Reading a nanobody interface with a YjzC family protein

The starting design is a nanobody of 125 residues that sits against a bacterial YjzC family protein, using its CDR2 and CDR3 loops and part of its framework. Every structure and binding change described here comes from computation, and none is a laboratory measurement.

Target sequence: MTTATTVGARRKTGETCPVSGRWRFDGYLDGSSSPPPRPEEKEIPLSKGETFPPIRSSGKACWWKLVQRI

Starting nanobody: EVQLVESGGGLVQAGGSLRLFCAASGFTISNYAMAWLRQAPGKRREWVAYISHVGYINYADSVRDRFTISRDNAKNTVSLQMNSLKPEDTAIYFCAAASPDSWGRISSPDEYDHWGQGTQVTVSS

Backbone model:
């Protein structure tokens, strides 16, 4: 059984990136909306094997959603 | 002169513990996020623990519940308590400082303002 990682897949801060791509902030893990990420923090390039980061300006863990494979 | 100096590395048996220590000089860590990264032979450098300037803490899933990062701004130090060590934890461990004002991938060397020299941790079975 094989499951491919597709656009719209979500991963959280601390997980290993399953596919190289552009990943978009999809909410803080604590459920808050504050502080909003800076515009440059809302979408990041991340390579397969890298570890999903927190939002650096807040230091808070978040969800990342795959928006485009690279 | 700006420096980060790591210490506490060494050889330890699987299941054992080590405490890494990082001392900063030439700058004050209070306004910086601090991180520990590691690099095993043939692997990319990966962050494992991160503490923001206001104390938010993040761990890579591979070390969650086994490693504990802490900072002491008054002493200008950061530490990493590593428990339940596994052979997979064998790597060079780096302390690094990142400005909260800039974005970057935390695994990339170019995204940190200051780096330590690294300390070897070897976990034998």

Numbering runs sequentially along each chain, without an antibody scheme, and residues belong to the nanobody unless marked as the target's. In the framework, W47 lies across target T13, G14, T51, F52 and P53, while D61 makes a backbone hydrogen bond with target G14. In CDR2, Y50 and N58 rest on target P54, and Y56 covers target G59 and K60. CDR3 pairs D101 with target R38 and sets W103 against target E40, E41 and I44. Both R44 and R105 form salt bridges with target E50.

Each design is compared with the incumbent, the best so far, and its mutations carry forward only if it takes over.

Where does a design with Y56Q, P100N and W103R belong: stronger binder, weaker binder or no change? Essentially no change is predicted, so the start remains the incumbent. Q56 keeps target G59 but releases target K60, R103 finds no steady partner, and the D101 salt bridge disappears. N100 adds a backbone hydrogen bond to target R38. Either that compensates, or the lost contacts matter little in this setting.

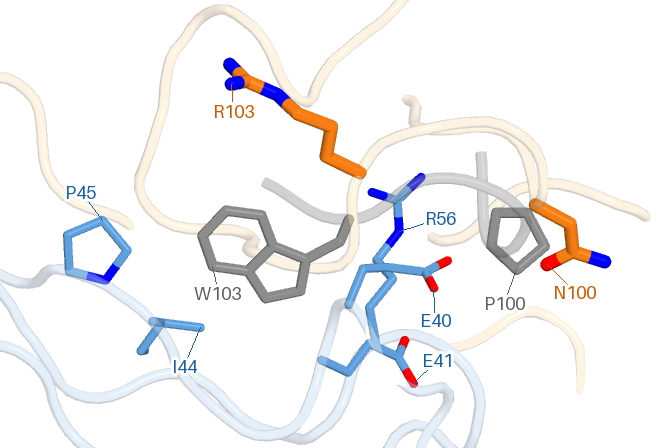
W103R and P100N near target E40, I44 and R56, with old side chains gray, new ones orange and target residues blue. Throughout, dashed lines are the polar contacts of just the one model drawn; the text goes by what most predictions agree on, which may be fewer bonds.

Is it true that N58Q, D101W and R105K change binding very little? False; predicted binding deteriorates sharply. The nanobody cannot be placed reliably, so only the old contacts offer clues. N58 touches target T13 and P54 and hydrogen bonds to the backbone of target G59, a fit that the longer glutamine may spoil. The other mutations alter salt-bridging residues, so blame cannot be assigned.

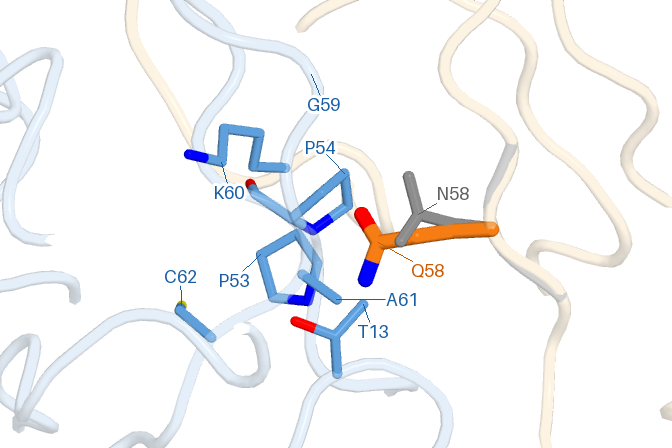
N58Q, overlaid on the earlier design's pose, with target T13, P54 and G59.

Does a design with W103Y and G104W bind more tightly than the incumbent? No, much less tightly in the prediction, with no dependable arrangement of the complex. G104 only grazes target R56, but glycine permits tight turns, and a bulky tryptophan could distort the loop. Its effect is not separated from that of the smaller ring at 103.

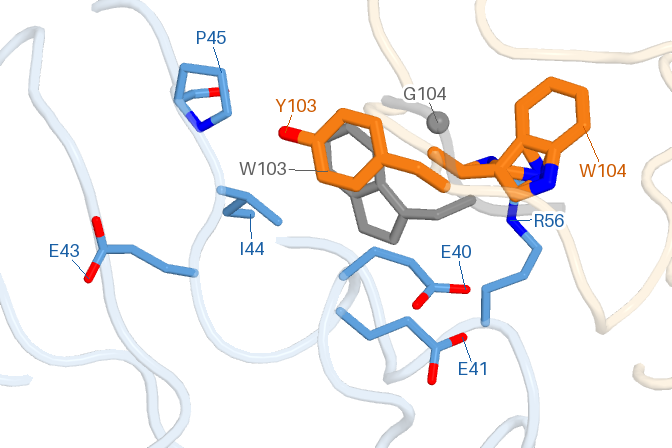
W103Y and G104W beside target E40, I44 and R56.

Does binding rise after Y50R and R105S? No, it is predicted to fall steeply, and the nanobody's position becomes uncertain. Serine cannot reproduce the R105 salt bridge with target E50, while arginine brings a charge to where Y50 meets target P54. That nonpolar proline ring plausibly prefers an uncharged neighbor.

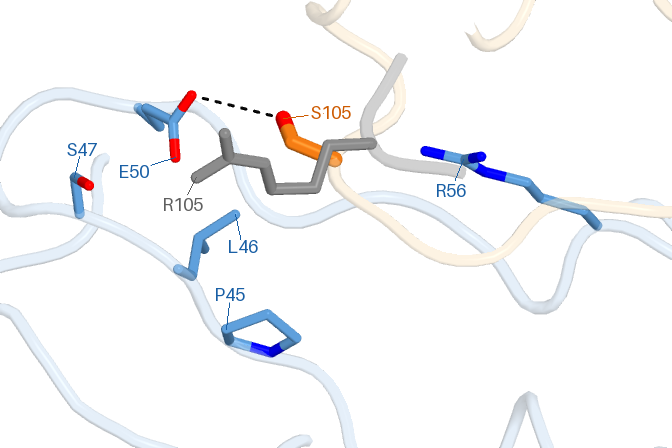
R105S with target P45, L46 and E50.

Do Y50L and E111G give a stronger binder, a weaker binder or no change? A far stronger predicted binder, which becomes the incumbent. L50 still rests on target P54, and G111 retains the backbone hydrogen bond to target R56. The gains lie elsewhere: W103 and G104 add backbone hydrogen bonds to that arginine, and I106 settles against it. Trimming one or both side chains may let CDR3 close around it.

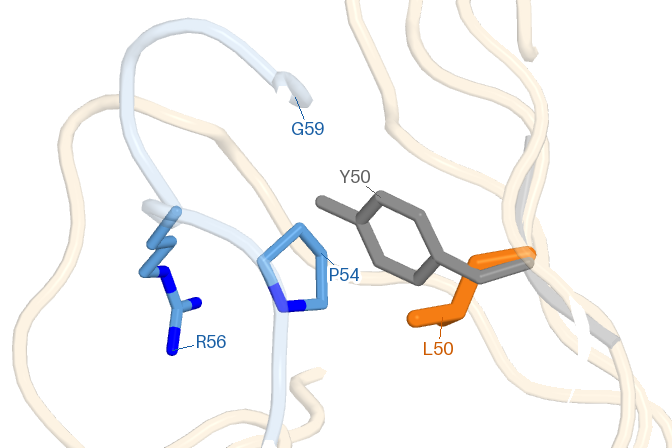
Y50L among target P54, R56 and G59.

True or false: Y56S, R105F and S108N leave binding nearly unchanged? False; modelled binding deteriorates greatly. S56 loses target K60, N108 gives up a faint contact with target E50, and W103 no longer hydrogen bonds to target R56. F105 reaches target I44 as well as target P45, which R105 touches in the incumbent, and I106 gains target P54. Added nonpolar contact evidently does not guarantee a better design.

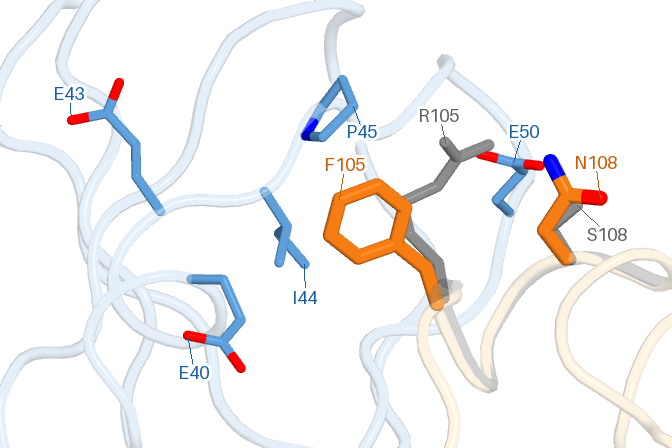
R105F and S108N near target I44, P45 and E50.

Does the nanobody hold more tightly with L50K and S52R? No, it is expected to hold far less tightly, and no trustworthy placement emerges. L50 lies on target P54, while S52 skims target S58 and G59. Long, positive side chains here could crowd this loop and repel nearby target R56.

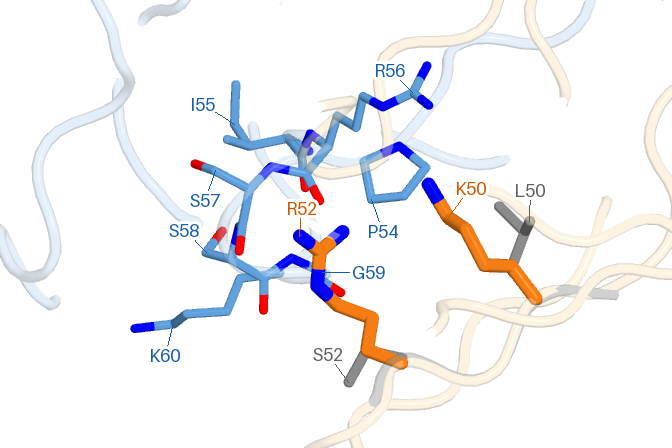
S52R and L50K, overlaid on the earlier design's pose, with target P54, R56, S58 and G59.

Does binding increase with H53Y, Y59G and D101S? No, computed binding drops heavily, leaving the complex unresolved. Serine removes the charge that pairs D101 with target R38. H53 and Y59 hardly reach the target, though replacing tyrosine with glycine might loosen CDR2 itself. The contacts do not identify the cause.

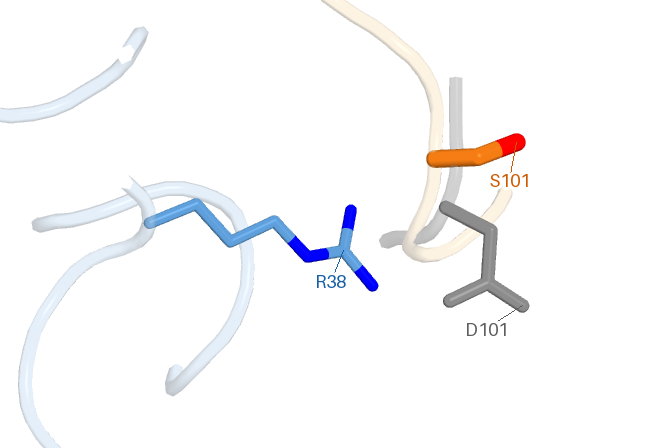
D101S, overlaid on the earlier design's pose, with target R38.

How would you sort N58H, W103R and S107M: stronger, weaker or unchanged? Much weaker, by prediction, with no reliable docking. Histidine may not reproduce the N58 hydrogen bond to target G59. Arginine puts a positive charge where W103 meets target E40 and R56, and methionine needs more room than S107 beside target P53. Any of these could contribute.

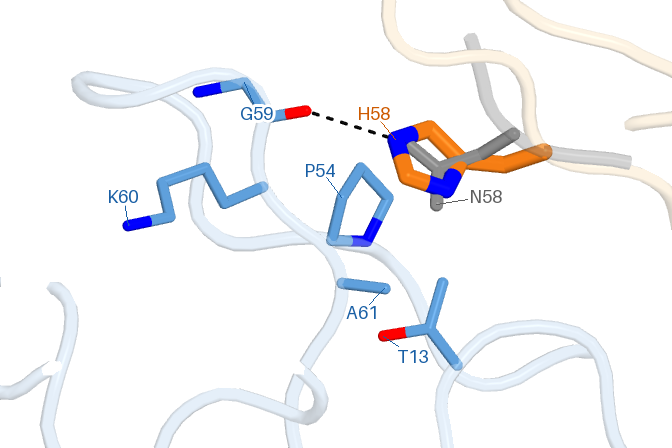
N58H beside target T13, P54 and G59.

Is it true that S52R, S99R and D101N make little difference? False; predicted binding is far poorer, and the pose is unsettled. In the incumbent, S99 makes a backbone hydrogen bond to target R56 and D101 pairs with target R38. Adding arginines while removing an acid probably suits this positively charged patch badly.

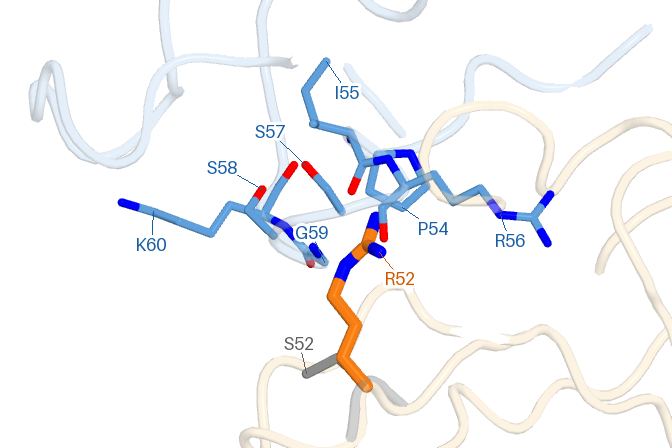
S52R, overlaid on the earlier design's pose, with target R56, S58 and G59.

Does a design carrying N58W and S102W bind more tightly? No, it is modelled as much looser, without a credible position on the target. Both original residues are small and polar, with N58 bonding to the backbone of target G59 and S102 making a backbone hydrogen bond to target R56. Tryptophan may be too large at either site.

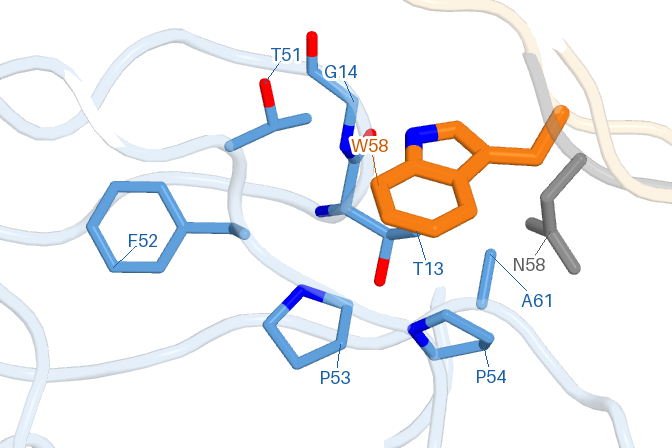
N58W with target T13, G14, P53 and P54.

Does binding rise after Y56T and S108N? No, the prediction falls a long way. T56 loses target K60, S107 leaves target P53, and W103 loses its bond to target R56. This resembles the Y56S design, but both include S108N, and the earlier Y56Q design loses target K60 without apparent cost. The missing tyrosine therefore cannot be singled out.

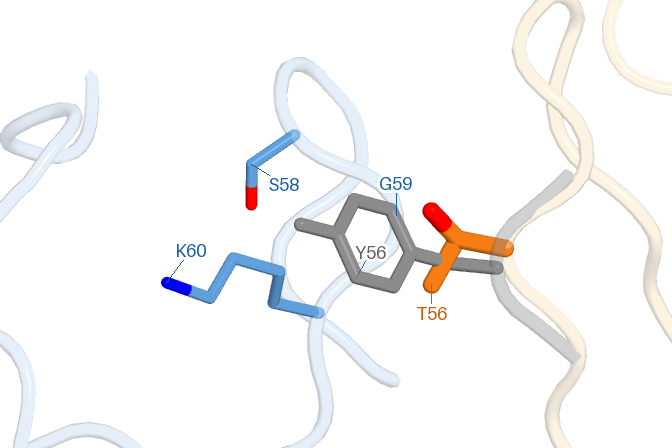
Y56T beside target S58, G59 and K60.

Which bin fits S99D and S107N: stronger, weaker or no change? Stronger in the prediction, and both mutations join the incumbent. N107 trades contact with target P53 for contact with target L46 and a hydrogen bond to the backbone of target T51. D99 keeps the backbone bond to target R56 and adds a negative charge that may complement it. Together they appear to outweigh W47 leaving target F52 and P100 losing a backbone bond to target R38.

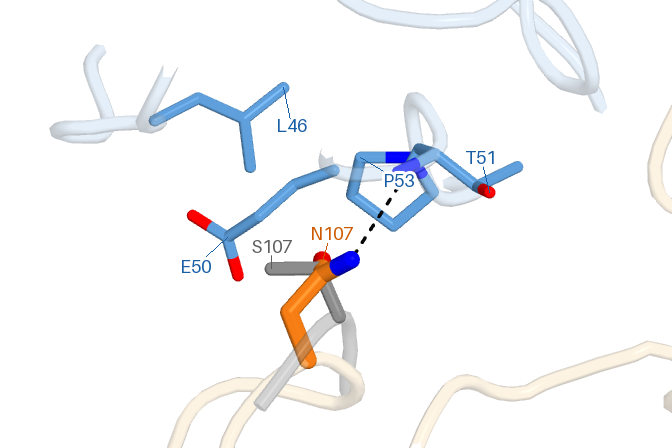
S107N among target L46, E50, T51 and P53.

True or false: N58D, Y59D and S102G hardly affect binding? False; computed binding deteriorates severely, and no convincing complex forms. Aspartate matches N58 in size but lacks its hydrogen bond donor, which may matter against the backbone of target G59. Y59D adds another acid next door, and S102G could slacken the loop around target R56.

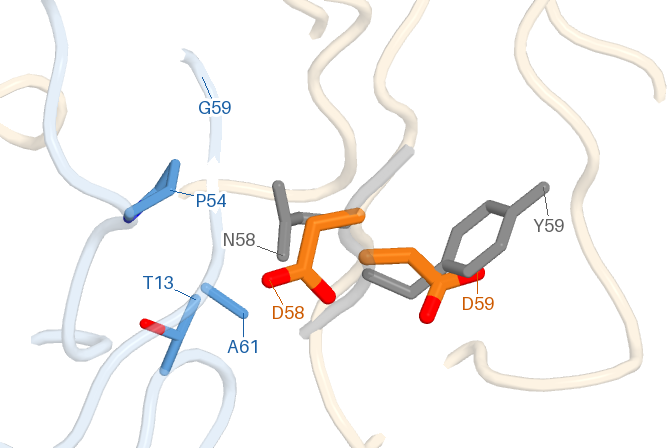
N58D and Y59D near target T13, P54 and G59.

Is binding tighter with S52N and D99W? No, it is predicted to be less tight. N52 gains a hydrogen bond to the backbone of target S58, and I106 picks up target P53. However, W99 has no steady contact in place of the bond to target R56, and P100 leaves target S57. Disturbing this stretch of CDR3 seems to cost more than the gains repay.

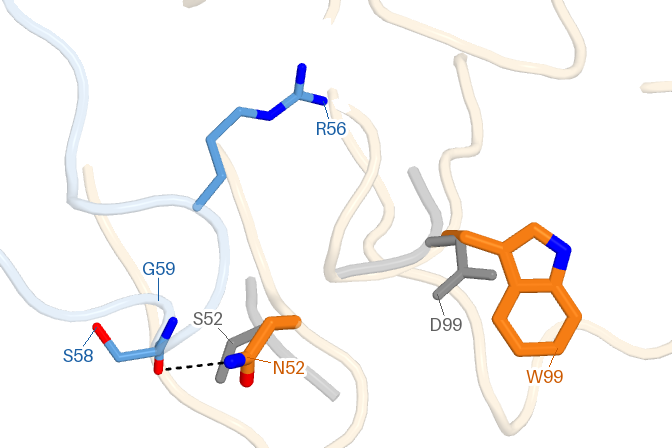
S52N and D99W with target R56, S58 and G59.

Does binding go up with L50F and G111E? No, modelled binding goes down sharply. F50 touches target P54 and G59, and E111 keeps its backbone bond to target R56. Yet D99, S102 and G104 all lose theirs to that arginine, although S108 gains one and W47 and W103 add packing. Restoring a ring at 50 and glutamate at 111 may undo the close CDR3 fit, but again the two positions change together.

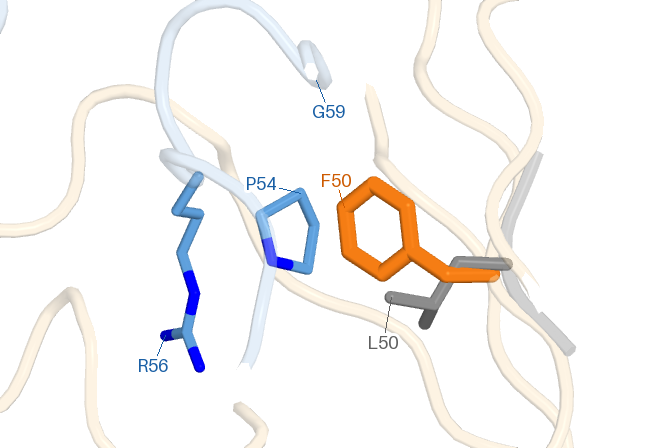
L50F beside target P54, R56 and G59.

Are D101K and N107G strengthening, weakening or neutral? About neutral for predicted binding, so the incumbent stays. K101 only brushes target R38, and G107 gives up target L46 and T51. Meanwhile R105 gains target I44 and L46, and W47 exchanges target P54 for target F52, which may compensate. The D101 salt bridge looks dispensable here, a reason not to blame earlier losses on it alone.

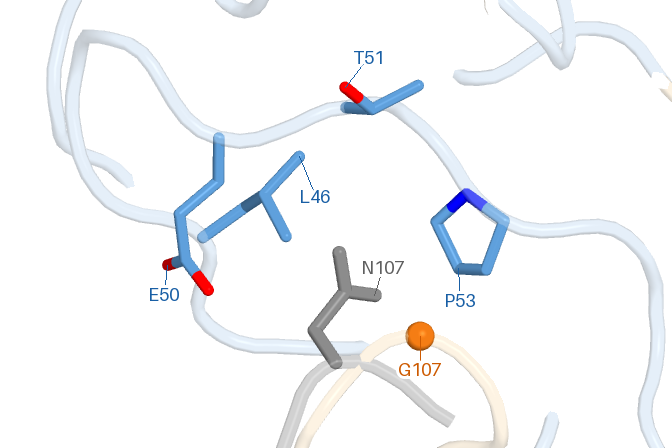
N107G with target L46, T51 and P53.

Is it true that D99I and S102L change binding very little? False; it is predicted to weaken. L102 preserves the backbone bond to target R56, whereas I99 loses it. As with D99W, P100 leaves target S57 while I106 gains target P53. The repeated pattern suggests that a bulky nonpolar residue at 99 shifts the loop unfavorably, though neither design tests it alone.

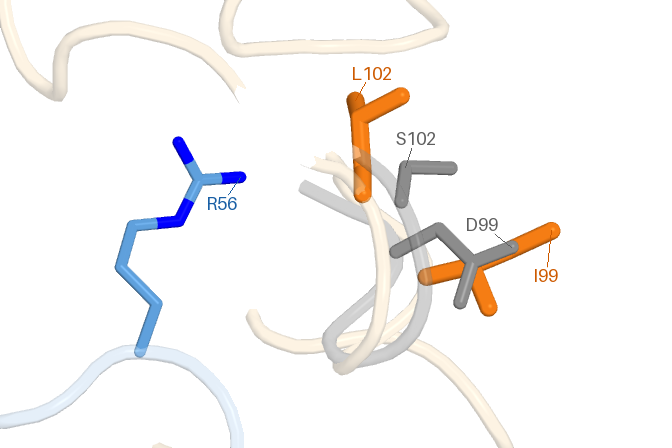
S102L and D99I around target R56.

Does a design with A98L, W103Y and R105Y bind more tightly than the incumbent? Yes, more tightly by prediction, and it takes over. L98 presses against target R56, which alanine scarcely reaches, and Y103 keeps contact with target E40. Y105 exchanges a salt bridge to target E50 and a hydrogen bond to target P45 for packing on target I44 and P45, while I106 gains target P53 and P54. Better nonpolar fit is a plausible shared explanation. Since W103Y is accommodated here, G104W becomes the likelier culprit in their earlier pairing.

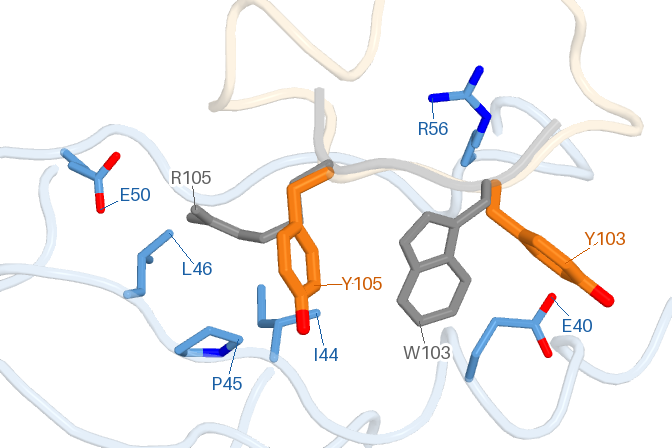
R105Y and W103Y near target E40, I44, P45 and E50.

This design is the best overall, with a confidently modelled interface and far better predicted binding than the start. It carries Y50L, A98L, S99D, W103Y, R105Y, S107N and E111G.

Final nanobody: EVQLVESGGGLVQAGGSLRLFCAASGFTISNYAMAWLRQAPGKRREWVALISHVGYINYADSVRDRFTISRDNAKNTVSLQMNSLKPEDTAIYFCAALDPDSYGYINSPDGYDHWGQGTQVTVSS

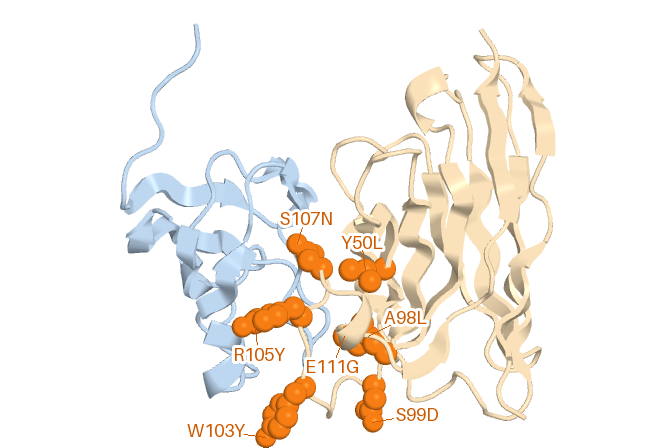
The whole final complex, with the target pale blue, the nanobody pale orange and side chains that differ from the start as orange spheres.

The predictions favor, above all, a CDR3 that wraps target R56. D99, S102, G104 and G111 make backbone hydrogen bonds to it, while L98 and I106 supply nonpolar packing. That points to a small polar or acidic residue at 99 and compact residues at 102, 104 and 111. Nearby, aromatic rings at 103 and 105 suit target E40, I44 and P45, and asparagine at 107 reaches the backbone of target T51. The salt bridges from 101 and 105 appear negotiable.

Outside CDR3, the favored design keeps W47 on target T51, P53 and P54, leucine at 50 on target P54, tyrosine at 56 over target G59 and K60, and asparagine at 58 bonded to the target backbone. The predictions discourage positive charges at 50 and 52, bulk at 99 or 104, replacing N58, and combining a small residue at 56 with S108N. Because every design changes several positions, these preferences are best supported in the combinations where they appear.